# Side-chain recognition between a nanobody and an HNH domain-containing protein

The target was an HNH domain-containing protein from Pseudomonadota.

Target sequence, possibly a single domain of the protein: MRFIDIAFIVPPEGFADKVIAAQEDDDENIDKHSYVWRECKTSLKQASYDKCYYCEMKDIRSDGTVDHYRPKSKYKWAAYRFDNFRFACTFCNSRRTDQKTGEVGGKGANFPLFEGCVRATCPEESDNELPLLLDPCNAADPDALDYRTDGATVPKSEIETDPQRMRAVTSIEAYHLNHSDLQEARRQTAIEIQEKIIEAEASMKRFTNGDITARQAYSSAIRDLKRRLDQRAELSAFSKRVLQAYRNKPLVEQILAAA

Starting nanobody, numbered sequentially along its chain: QVQLVESGGGLVQAGGSLRLSCAASGFTFSEYHMGWYRQAPGKQRELVAAITSDGRILYADFVKGRFTISRGNAKNTVYLQMNSLSVEDTAVYYCATWDLPSGNVFAQAYWGQGTQVTVSS

Predicted structure:
């Protein structure tokens, strides 16, 4: 998960007029006005470089969807709000069973709050609401997640009473961030990073031993590792965490310091 | 009524510089995000640079440090300083403003009429 700053996302032309028209209808007809959020998909998708806001995968098998962070079934007032829209893949948004583990996940209409919290009934009340789901459009929320080199997503805080730990645990389950296919994609990414580090170290040894041609191989390997840290890259938050595990290597420390 | 008026476009040689201005009226300028977009013939309109109401800045990748966006809230104006221009920068440049929903406000986007920038080789 990386921070998506929604302030930089321009709404599509005519968006406000479509919202006004849709709001003239009864709340039971919200799904008849799905063009309101569906027409935002291109703008939302571009803001993440085609990556899911929740897991950072580029979905080559589906176009993804516009997810309501506050689900429209529970938050009728948020159904047409641009700041409530997120670009999401089917793994993170749709309720489904992982065929390998039997675990059920996906956001769907799930939106748990901290115990004792009452759902907001208007936009002004939402500032006092305490959601358990992490929001990629909140600058602090991606940092509530951590990753292991086996591809697992875990809470960053080890403190059981930390509110951010509770939000991380809830979000990992609800967004299905440890779906076996997603965890395998991250695990494979970690292997590729490790192999590239080994390649870079081998090229540096050859260069220091008098093989001047190894300089190009070293530079290419460093560039490939830096490209994985770019916000445009798939799984860039995970890739950063994997590189941090190799920080004892001077070449990795230099890559991280330059990022 | 929202009005955005671009100025400072024109003809320039490759390697040259231009400074675009966009004068804004009809809204509380300091509360809105501002941006520059461009459209070359036969191409889609694309982001060049954006600056939020609180001063955060985003550049398109093709800018590569050549352009600088700034805003003068006292003058209700957004600027684009364009340096090291190439033929590929030839386009109509549009000023845009938008606000994201805060409280009960709907998201709204407004566009200027554009100013032509032509870079000769």
């Amino acid at each position: 998960m990386r921070f998506i700053d929604i302030a930089f996302i321009v709404p599509p032309e005519g968006f406000a007029d479509k919202v006004i028209a849709a709001q003239e209808d009864d709340d039971e007809n919200i799904d008849k006005h799905s063009y309101v959020w569906r027409e935002c998909k291109t703008s939302l998708k571009q803001a993440s470089y085609d990556k899911c806001y929740y897991c950072e995968m580029k979905d080559i098998r589906s176009d993804g969807t516009v997810d309501h962070y506050r689900p429209k079934s529970k938050y009728k007032w948020a159904a047409y709000r641009f700041d409530n829209f997120r670009f999401a893949c089917t793994f993170c948004n749709s309720r489904r069973t992982d065929q390998k583990t039997g675990e059920v996940g996906g956001k769907g209409a799930n939106f748990p709050l901290f115990e004792g919290c009452v759902r907001a009934t208007c936009p002004e009340e939402s500032d006092n609401e305490l959601p358990l789901l992490l929001d990629p459009c909140n600058a602090a929320d991606p940092d509530a997640l951590d990753y292991r080199t086996d591809g697992a997503t875990v809470p960053k805080s080890e403190i059981e009473t930390d509110p951010q730990r509770m939000r991380a645990v809830t979000s990992i389950e609800a967004y299905h961030l440890n779906h076996s296919d997603l965890q395998e994609a991250r695990r494979q990414t970690a292997i590729e990073i490790q192999e590239k580090i080994i390649e870079a170290e081998a090229s540096m040894k050859r260069f220091t031993n008098g093989d001047i041609t190894a300089r190009q191989a070293y530079s290419s390997a460093i560039r490939d590792l830096k490209r994985r840290l770019d916000q445009r890259a798939e799984l860039s938050a995970f890739s950063k965490r994997v590189l941090q595990a190799y920080r004892n290597k001077p070449l990795v420390e230099q890559i991280l310091a330059a990022a | 009524q929202v009005q955005l008026v671009e100025s400072g476009g024109g003809l320039v040689q490759a390697g040259g510089s231009l400074r675009l201005s966009c004068a804004a009226s009809g809204f509380t300028f300091s509360e809105y995000h501002m941006g520059w977009y461009r459209q070359a013939p036969g191409k889609q309109r694309e982001l060049v640079a954006a600056i939020t109401s609180d001063g955060r800045i985003l550049y398109a990748d093709f800018v590569k440090g050549r352009f600088t966006i700034s805003r003068g809230n006292a003058k209700n104006t957004v600027y684009l300083q364009m340096n090291s221009l190439s033929v590929e920068d030839t386009a109509v440049y549009y000023c845009a403003t938008w606000d994201l929903p805060s409280g009960n406000v709907f998201a709204q986007a407004y566009w200027g009429q554009g100013t032509q920038v032509t870079v000769s080789s």

All structures and binding effects described here came from computed models of the interface rather than from measurements.

## The target's 7–16 stretch and the residues facing it

The first variant, Ala109 to Phe in the binder's CDR3 loop, looked like a large step backward in predicted binding. Ala109 had only grazed Val10 and Pro11 in a target loop, and with phenylalanine there, no reliable binding arrangement emerged. The ring was probably too large for a position so close to that loop. The starting sequence remained the working design.

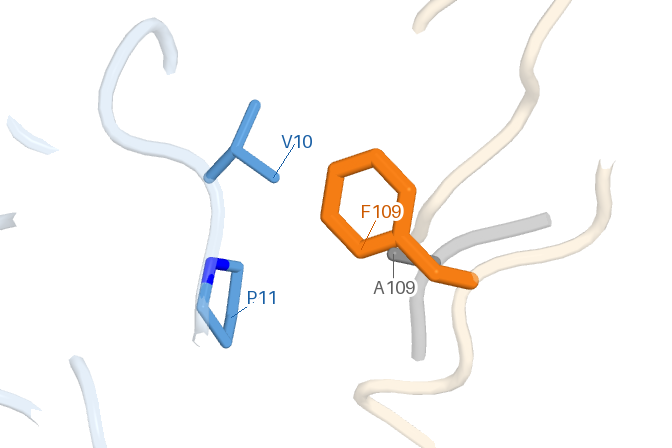
Ala109 to Phe near target Val10 and Pro11, with the old side chain in gray, the new one in orange and target residues in blue. Here and below, any dashes link polar atoms that lie close in one sampled model; the text counts only contacts that most of the models share.

Swapping Thr52 to Arg in CDR2 together with Gln108 to Thr in CDR3 seemed to diminish predicted affinity sharply. Thr52 had rested against target Phe8, and Gln108 against target Ala16. The variant could not be placed on the target with confidence and was dropped. A long, charged arginine may have been a poor neighbor for the Phe8 ring, but either swap could have caused the loss.

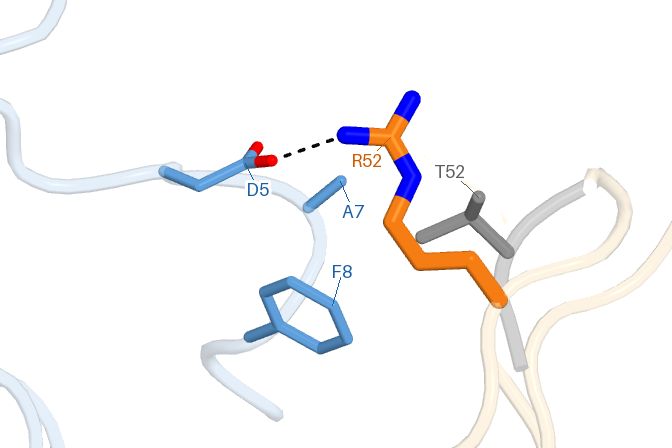
Thr52 to Arg, shown with target Asp5, Ala7 and Phe8.

Ala50 to Trp, in CDR2, made the nanobody bind much worse in the predictions. The methyl group of Ala50 had also touched target Phe8, whereas the tryptophan variant gave no dependable complex. Because binder Thr52, Leu58 and Trp98 already surrounded the same ring, there was presumably little room for an indole. Alanine stayed.

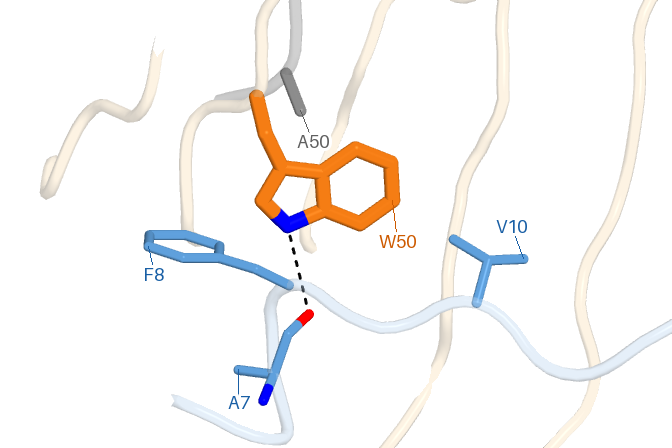
Ala50 to Trp, shown with target Ala7, Phe8 and Val10.

When Ala109 to Ser was set against the working design, the predicted advantage went to the variant by a wide margin. Where alanine had merely brushed the target loop, serine formed a hydrogen bond to the backbone of Pro11. Serine adds only a hydroxyl, so it could plausibly reach a backbone carbonyl without the crowding expected from phenylalanine. The gain came even though binder Leu100 lost its contact with target Phe82, and Ser109 entered the working design.

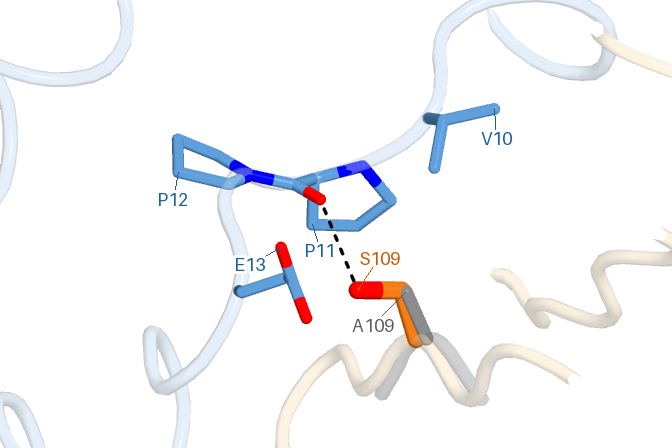
Ala109 to Ser beside target Val10, Pro11, Pro12 and Glu13.

## Around target Arg81, Phe82 and Asp5

With Pro101 to Lys in CDR3, the binder was predicted to grip the target far less well. Pro101 had lain against target Arg81 and Asp83, with a hydrogen bond from its backbone to Arg81. Lysine found no lasting partner, and new contacts from binder Leu100 to target Pro11 and Phe82 did not make up the difference. A flexible, positive side chain may have been unwelcome beside Arg81, despite the acidic Asp83 nearby. Proline was retained.

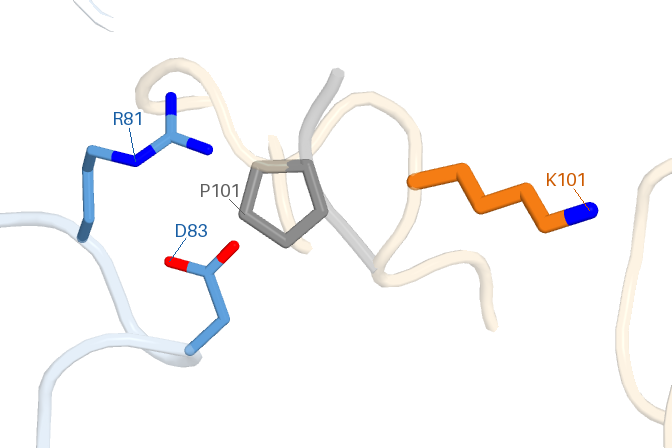
Pro101 to Lys, shown with target Arg81 and Asp83.

The Arg56 to Trp variant, altered in CDR2, was expected to bind much less avidly than the working design. Arg56 had formed a salt bridge with target Asp5, which a neutral indole cannot reproduce. The modelled variant had no well-defined position on the target, so the cost of losing the charge could not be separated from that of adding a broad ring. The swap was discarded.

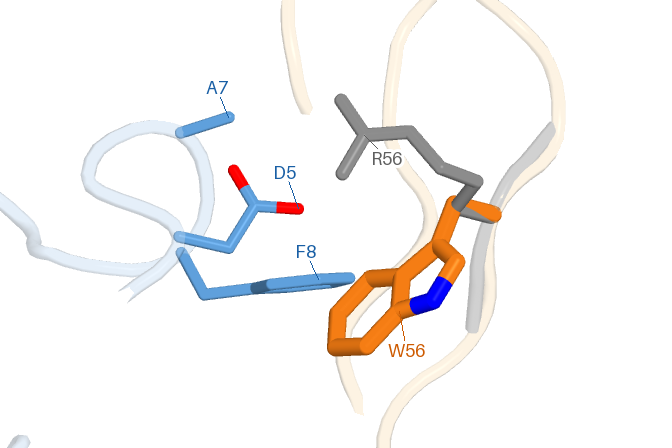
Arg56 to Trp, overlaid on the earlier design's pose, with target Asp5, Ala7 and Phe8.

Ala107 to Met, in CDR3, looked like a major setback for computed binding. Alanine had nestled against target Pro11, Phe15 and Phe82. Methionine kept those partners, and its backbone gained a hydrogen bond to the backbone of target Ala16, so the contacts alone did not explain the result. One possibility is that this hydrophobic patch accepted a methyl group comfortably and a longer chain only with strain. The working design kept Ala107.

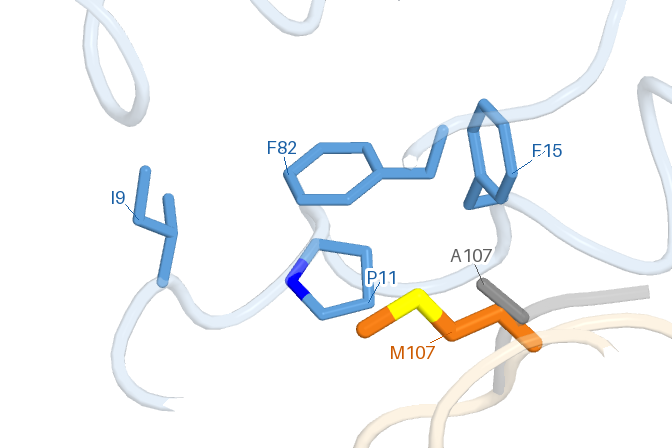
Ala107 to Met among target Ile9, Pro11, Phe15 and Phe82.

Leu58 to Asn in CDR2, paired with Pro101 to Leu, seemed to leave predicted affinity intact. Asparagine still lay against target Phe8, as leucine had. Leu101 gave up proline's contacts with target Arg81 and only skimmed Asp83, while binder Leu100 picked up target Pro11 and Phe82. Proline therefore appeared replaceable in this setting, which suggested that the earlier penalty owed something to lysine itself. The paired swaps could also have offset each other, and neither was carried forward.

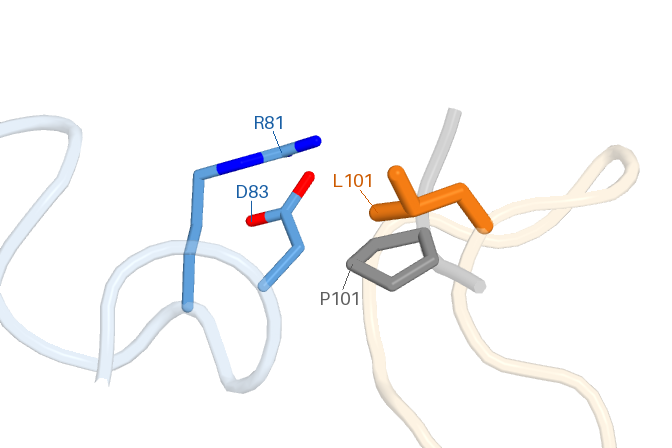
Pro101 to Leu, shown with target Arg81 and Asp83.

## The helical surface at target Ala16 and Val19

Phe106 to Pro, in CDR3, made the nanobody a better predicted binder. Phenylalanine had stretched across target Ala16, Val19 and Gln23, while proline kept Ala16 and Val19 and let go of Gln23. With no new contact to account for the gain, the explanation may have been conformational: proline restricts the backbone and could have steadied the loop while still offering a nonpolar face to the helix. Pro106 joined Ser109 in the working design.

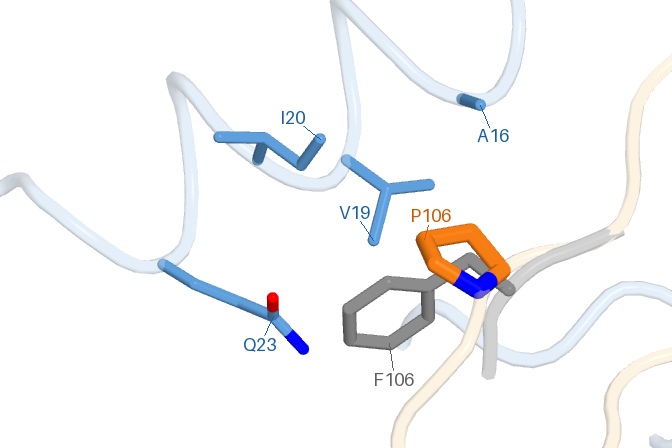
Phe106 to Pro beside target Ala16, Val19, Ile20 and Gln23.

## Along the target from Asp5 to Glu13

Leu58 to Ile with Trp98 to Met, compared with the working design, left a large predicted advantage with the working design. Leu58 had touched target Phe8. Trp98, in CDR3, had covered target Phe8, Val10 and Pro11 and formed a hydrogen bond to the backbone of Ala7. The variant yielded no trustworthy complex and was set aside. Methionine has neither the flat surface nor the NH donor of an indole, making it the likelier cause, although isoleucine was never tested alone.

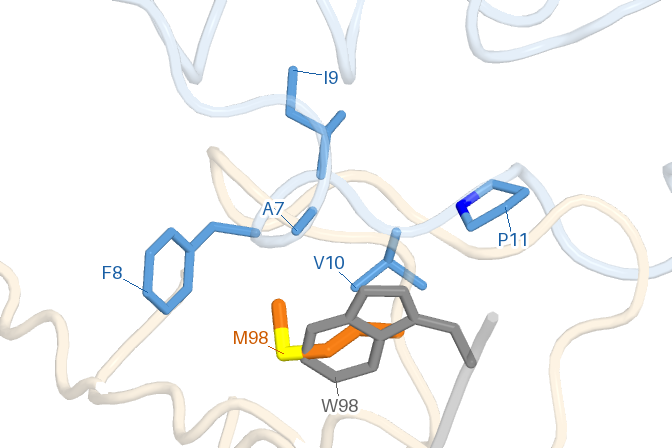
Trp98 to Met, overlaid on the earlier design's pose, with target Ala7, Phe8, Ile9, Val10 and Pro11.

With Ser109 to Arg, the binder's modelled grip became much weaker. Arginine preserved serine's hydrogen bond to the target Pro11 backbone and spread along the loop from Val10 to Glu13. Elsewhere, binder Pro106 gained target Ile20, but binder Ala107, Gln108 and Trp111 lost target Phe82, Ala16 and Glu13, respectively. The long side chain apparently made its contacts at its neighbors' expense. As with phenylalanine, the result suggested a size limit at this position, and serine stayed.

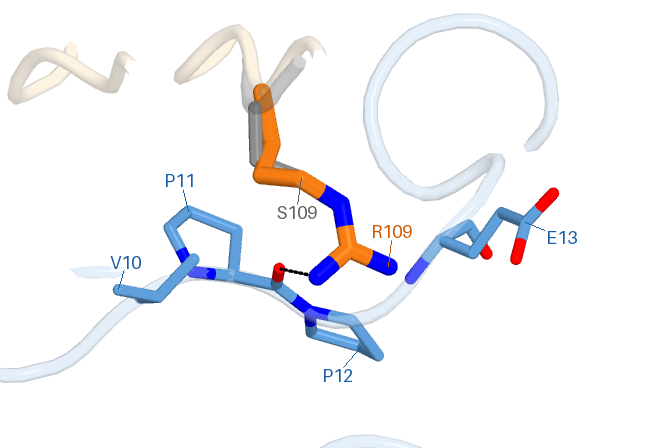
Ser109 to Arg beside target Val10, Pro11, Pro12 and Glu13.

Arg56 to Trp, tried again with Pro106 now in place, was once more predicted to bind far less avidly than the working design. The swap removed the salt bridge partner of target Asp5, and again no convincing bound arrangement was found. The change in CDR3 had evidently not made tryptophan acceptable here, and Arg56 remained.

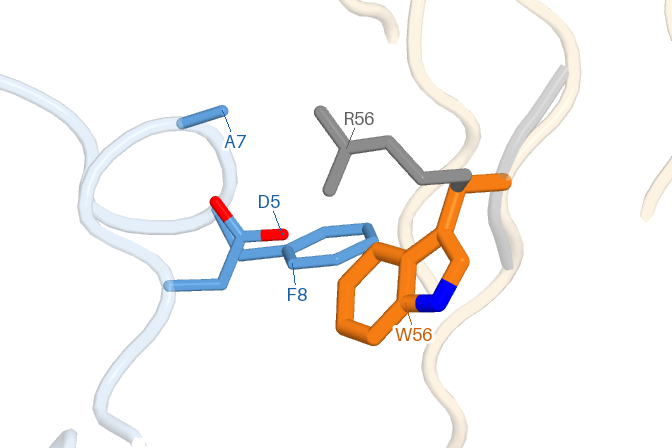
Arg56 to Trp, superimposed on the earlier design's pose, near target Asp5, Ala7 and Phe8.

## The edges and center of the CDR2 and CDR3 surface

Ser53 to Asn in CDR2, combined with Asp99 to Thr in CDR3, looked like an improvement in predicted binding. Neither serine nor asparagine at position 53 made a persistent target contact, and threonine at 99 only brushed target Pro11, as aspartate had. The visible gain lay elsewhere, with binder Pro106 reaching target Ile20. Removing a charge or subtly reshaping a loop might have helped, but the direct contacts offered no explanation and neither swap could be credited alone. Both were carried forward.

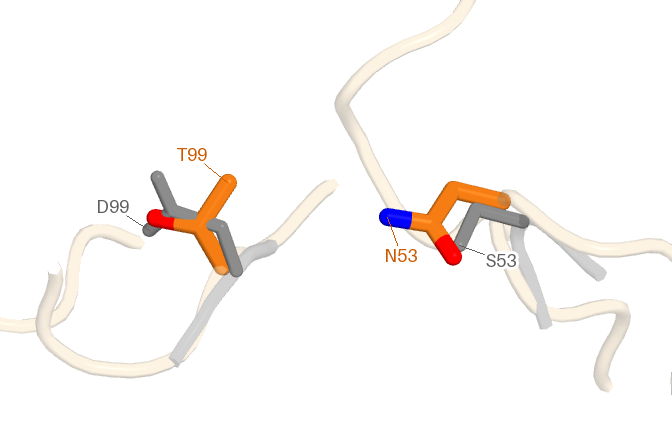
Ser53 to Asn and Asp99 to Thr, with no target residue near enough to be drawn.

Trp98 to Gly together with Pro101 to Ala seemed to reduce computed affinity severely. Glycine removed the indole that had bonded to the target Ala7 backbone and covered Phe8, Val10 and Pro11. Alanine replaced a proline that by then rested on target Arg81, Phe82 and Asp83. How the variant would sit on the target was left uncertain, and it was not kept. Loss of the tryptophan was again the more plausible cause, though both swaps could have loosened CDR3.

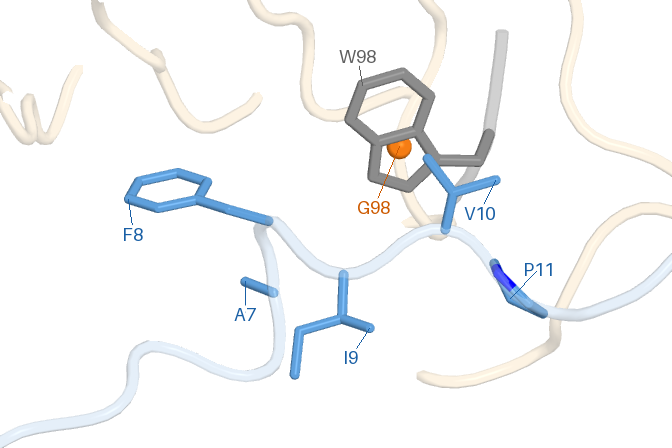
Trp98 to Gly, shown with target Ala7, Phe8, Ile9, Val10 and Pro11.

Leu58 to Lys plus Pro101 to Ser made no appreciable difference to predicted binding. Lysine maintained leucine's contact with target Phe8, presumably through its hydrocarbon stem. Serine kept target Arg81 but lost Phe82 and Asp83, while binder Leu100 regained Phe82 and may have compensated. These positions had again tolerated a joint change without benefiting from it, so Leu58 and Pro101 stayed.

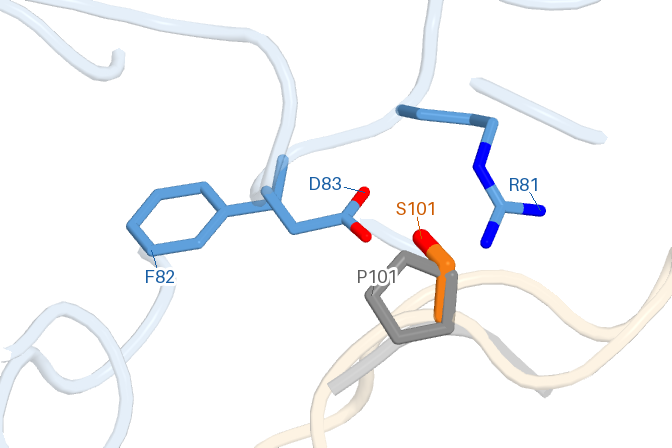
Pro101 to Ser, shown with target Arg81, Phe82 and Asp83.

Ile57 to Leu, in CDR2, tied with the working design in predicted binding. Both isomers made only glancing contact with target Phe8, so moving a methyl branch probably changed little that the target could sense. Isoleucine was retained.

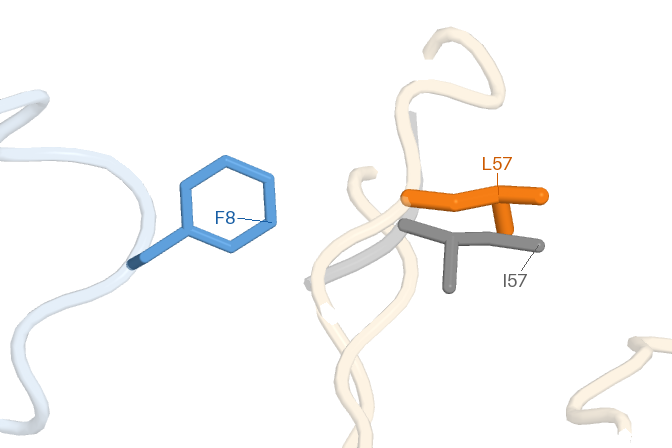
Ile57 to Leu, shown with target Phe8.

## The interface as a whole

The best design overall carried Ser53 to Asn, Asp99 to Thr, Phe106 to Pro and Ala109 to Ser. It was predicted to bind far better than the starting nanobody, and its interface was modelled with confidence.

Final sequence: QVQLVESGGGLVQAGGSLRLSCAASGFTFSEYHMGWYRQAPGKQRELVAAITNDGRILYADFVKGRFTISRGNAKNTVYLQMNSLSVEDTAVYYCATWTLPSGNVPAQSYWGQGTQVTVSS

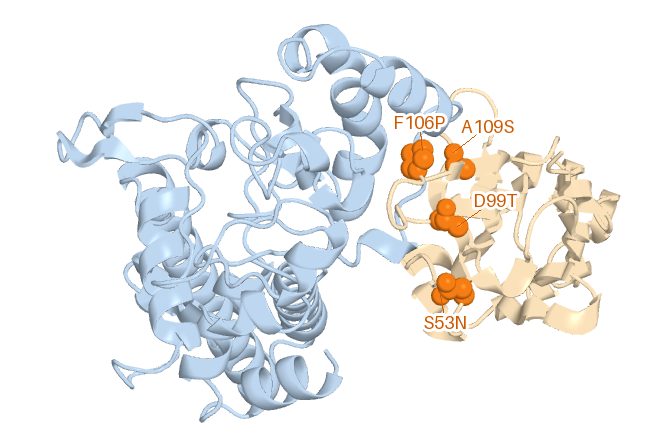
The whole final complex, with the target in pale blue, the binder in pale orange and side chains that differ from the start as orange spheres.

The predictions favored a binder that fitted closely around target Phe8 and the loop following it. Binder Ala50, Thr52, Leu58 and Trp98 gathered around the aromatic ring, with Trp98 also reaching Val10, Pro11 and the Ala7 backbone. Tryptophan appeared worth preserving there, although it was only ever replaced alongside another swap. Position 109 did best with a small hydrogen bond donor, and in the final complex its serine engaged the backbone of target Pro11 and Pro12.

Nearby, the predictions favored compact nonpolar side chains: Pro106 on the target helix, and Ala107 against target Pro11, Phe15 and Phe82. They also favored keeping the positive Arg56 opposite target Asp5. The framework added contacts that no swap tested, including binder Tyr37 and Trp111 on target Val10 and a salt bridge from binder Asp61 to target Arg232.

Binder positions 57, 58 and 101 allowed some variation, the latter two in paired swaps, without predicted gain. The changes to avoid were bulky side chains at 50, 107 and 109, tryptophan at 56, lysine at 101 and probably any loss of the indole at 98. Against this target, a small side chain with suitable chemistry repeatedly gave better predicted binding than a larger one, even when the larger one touched more of the surface.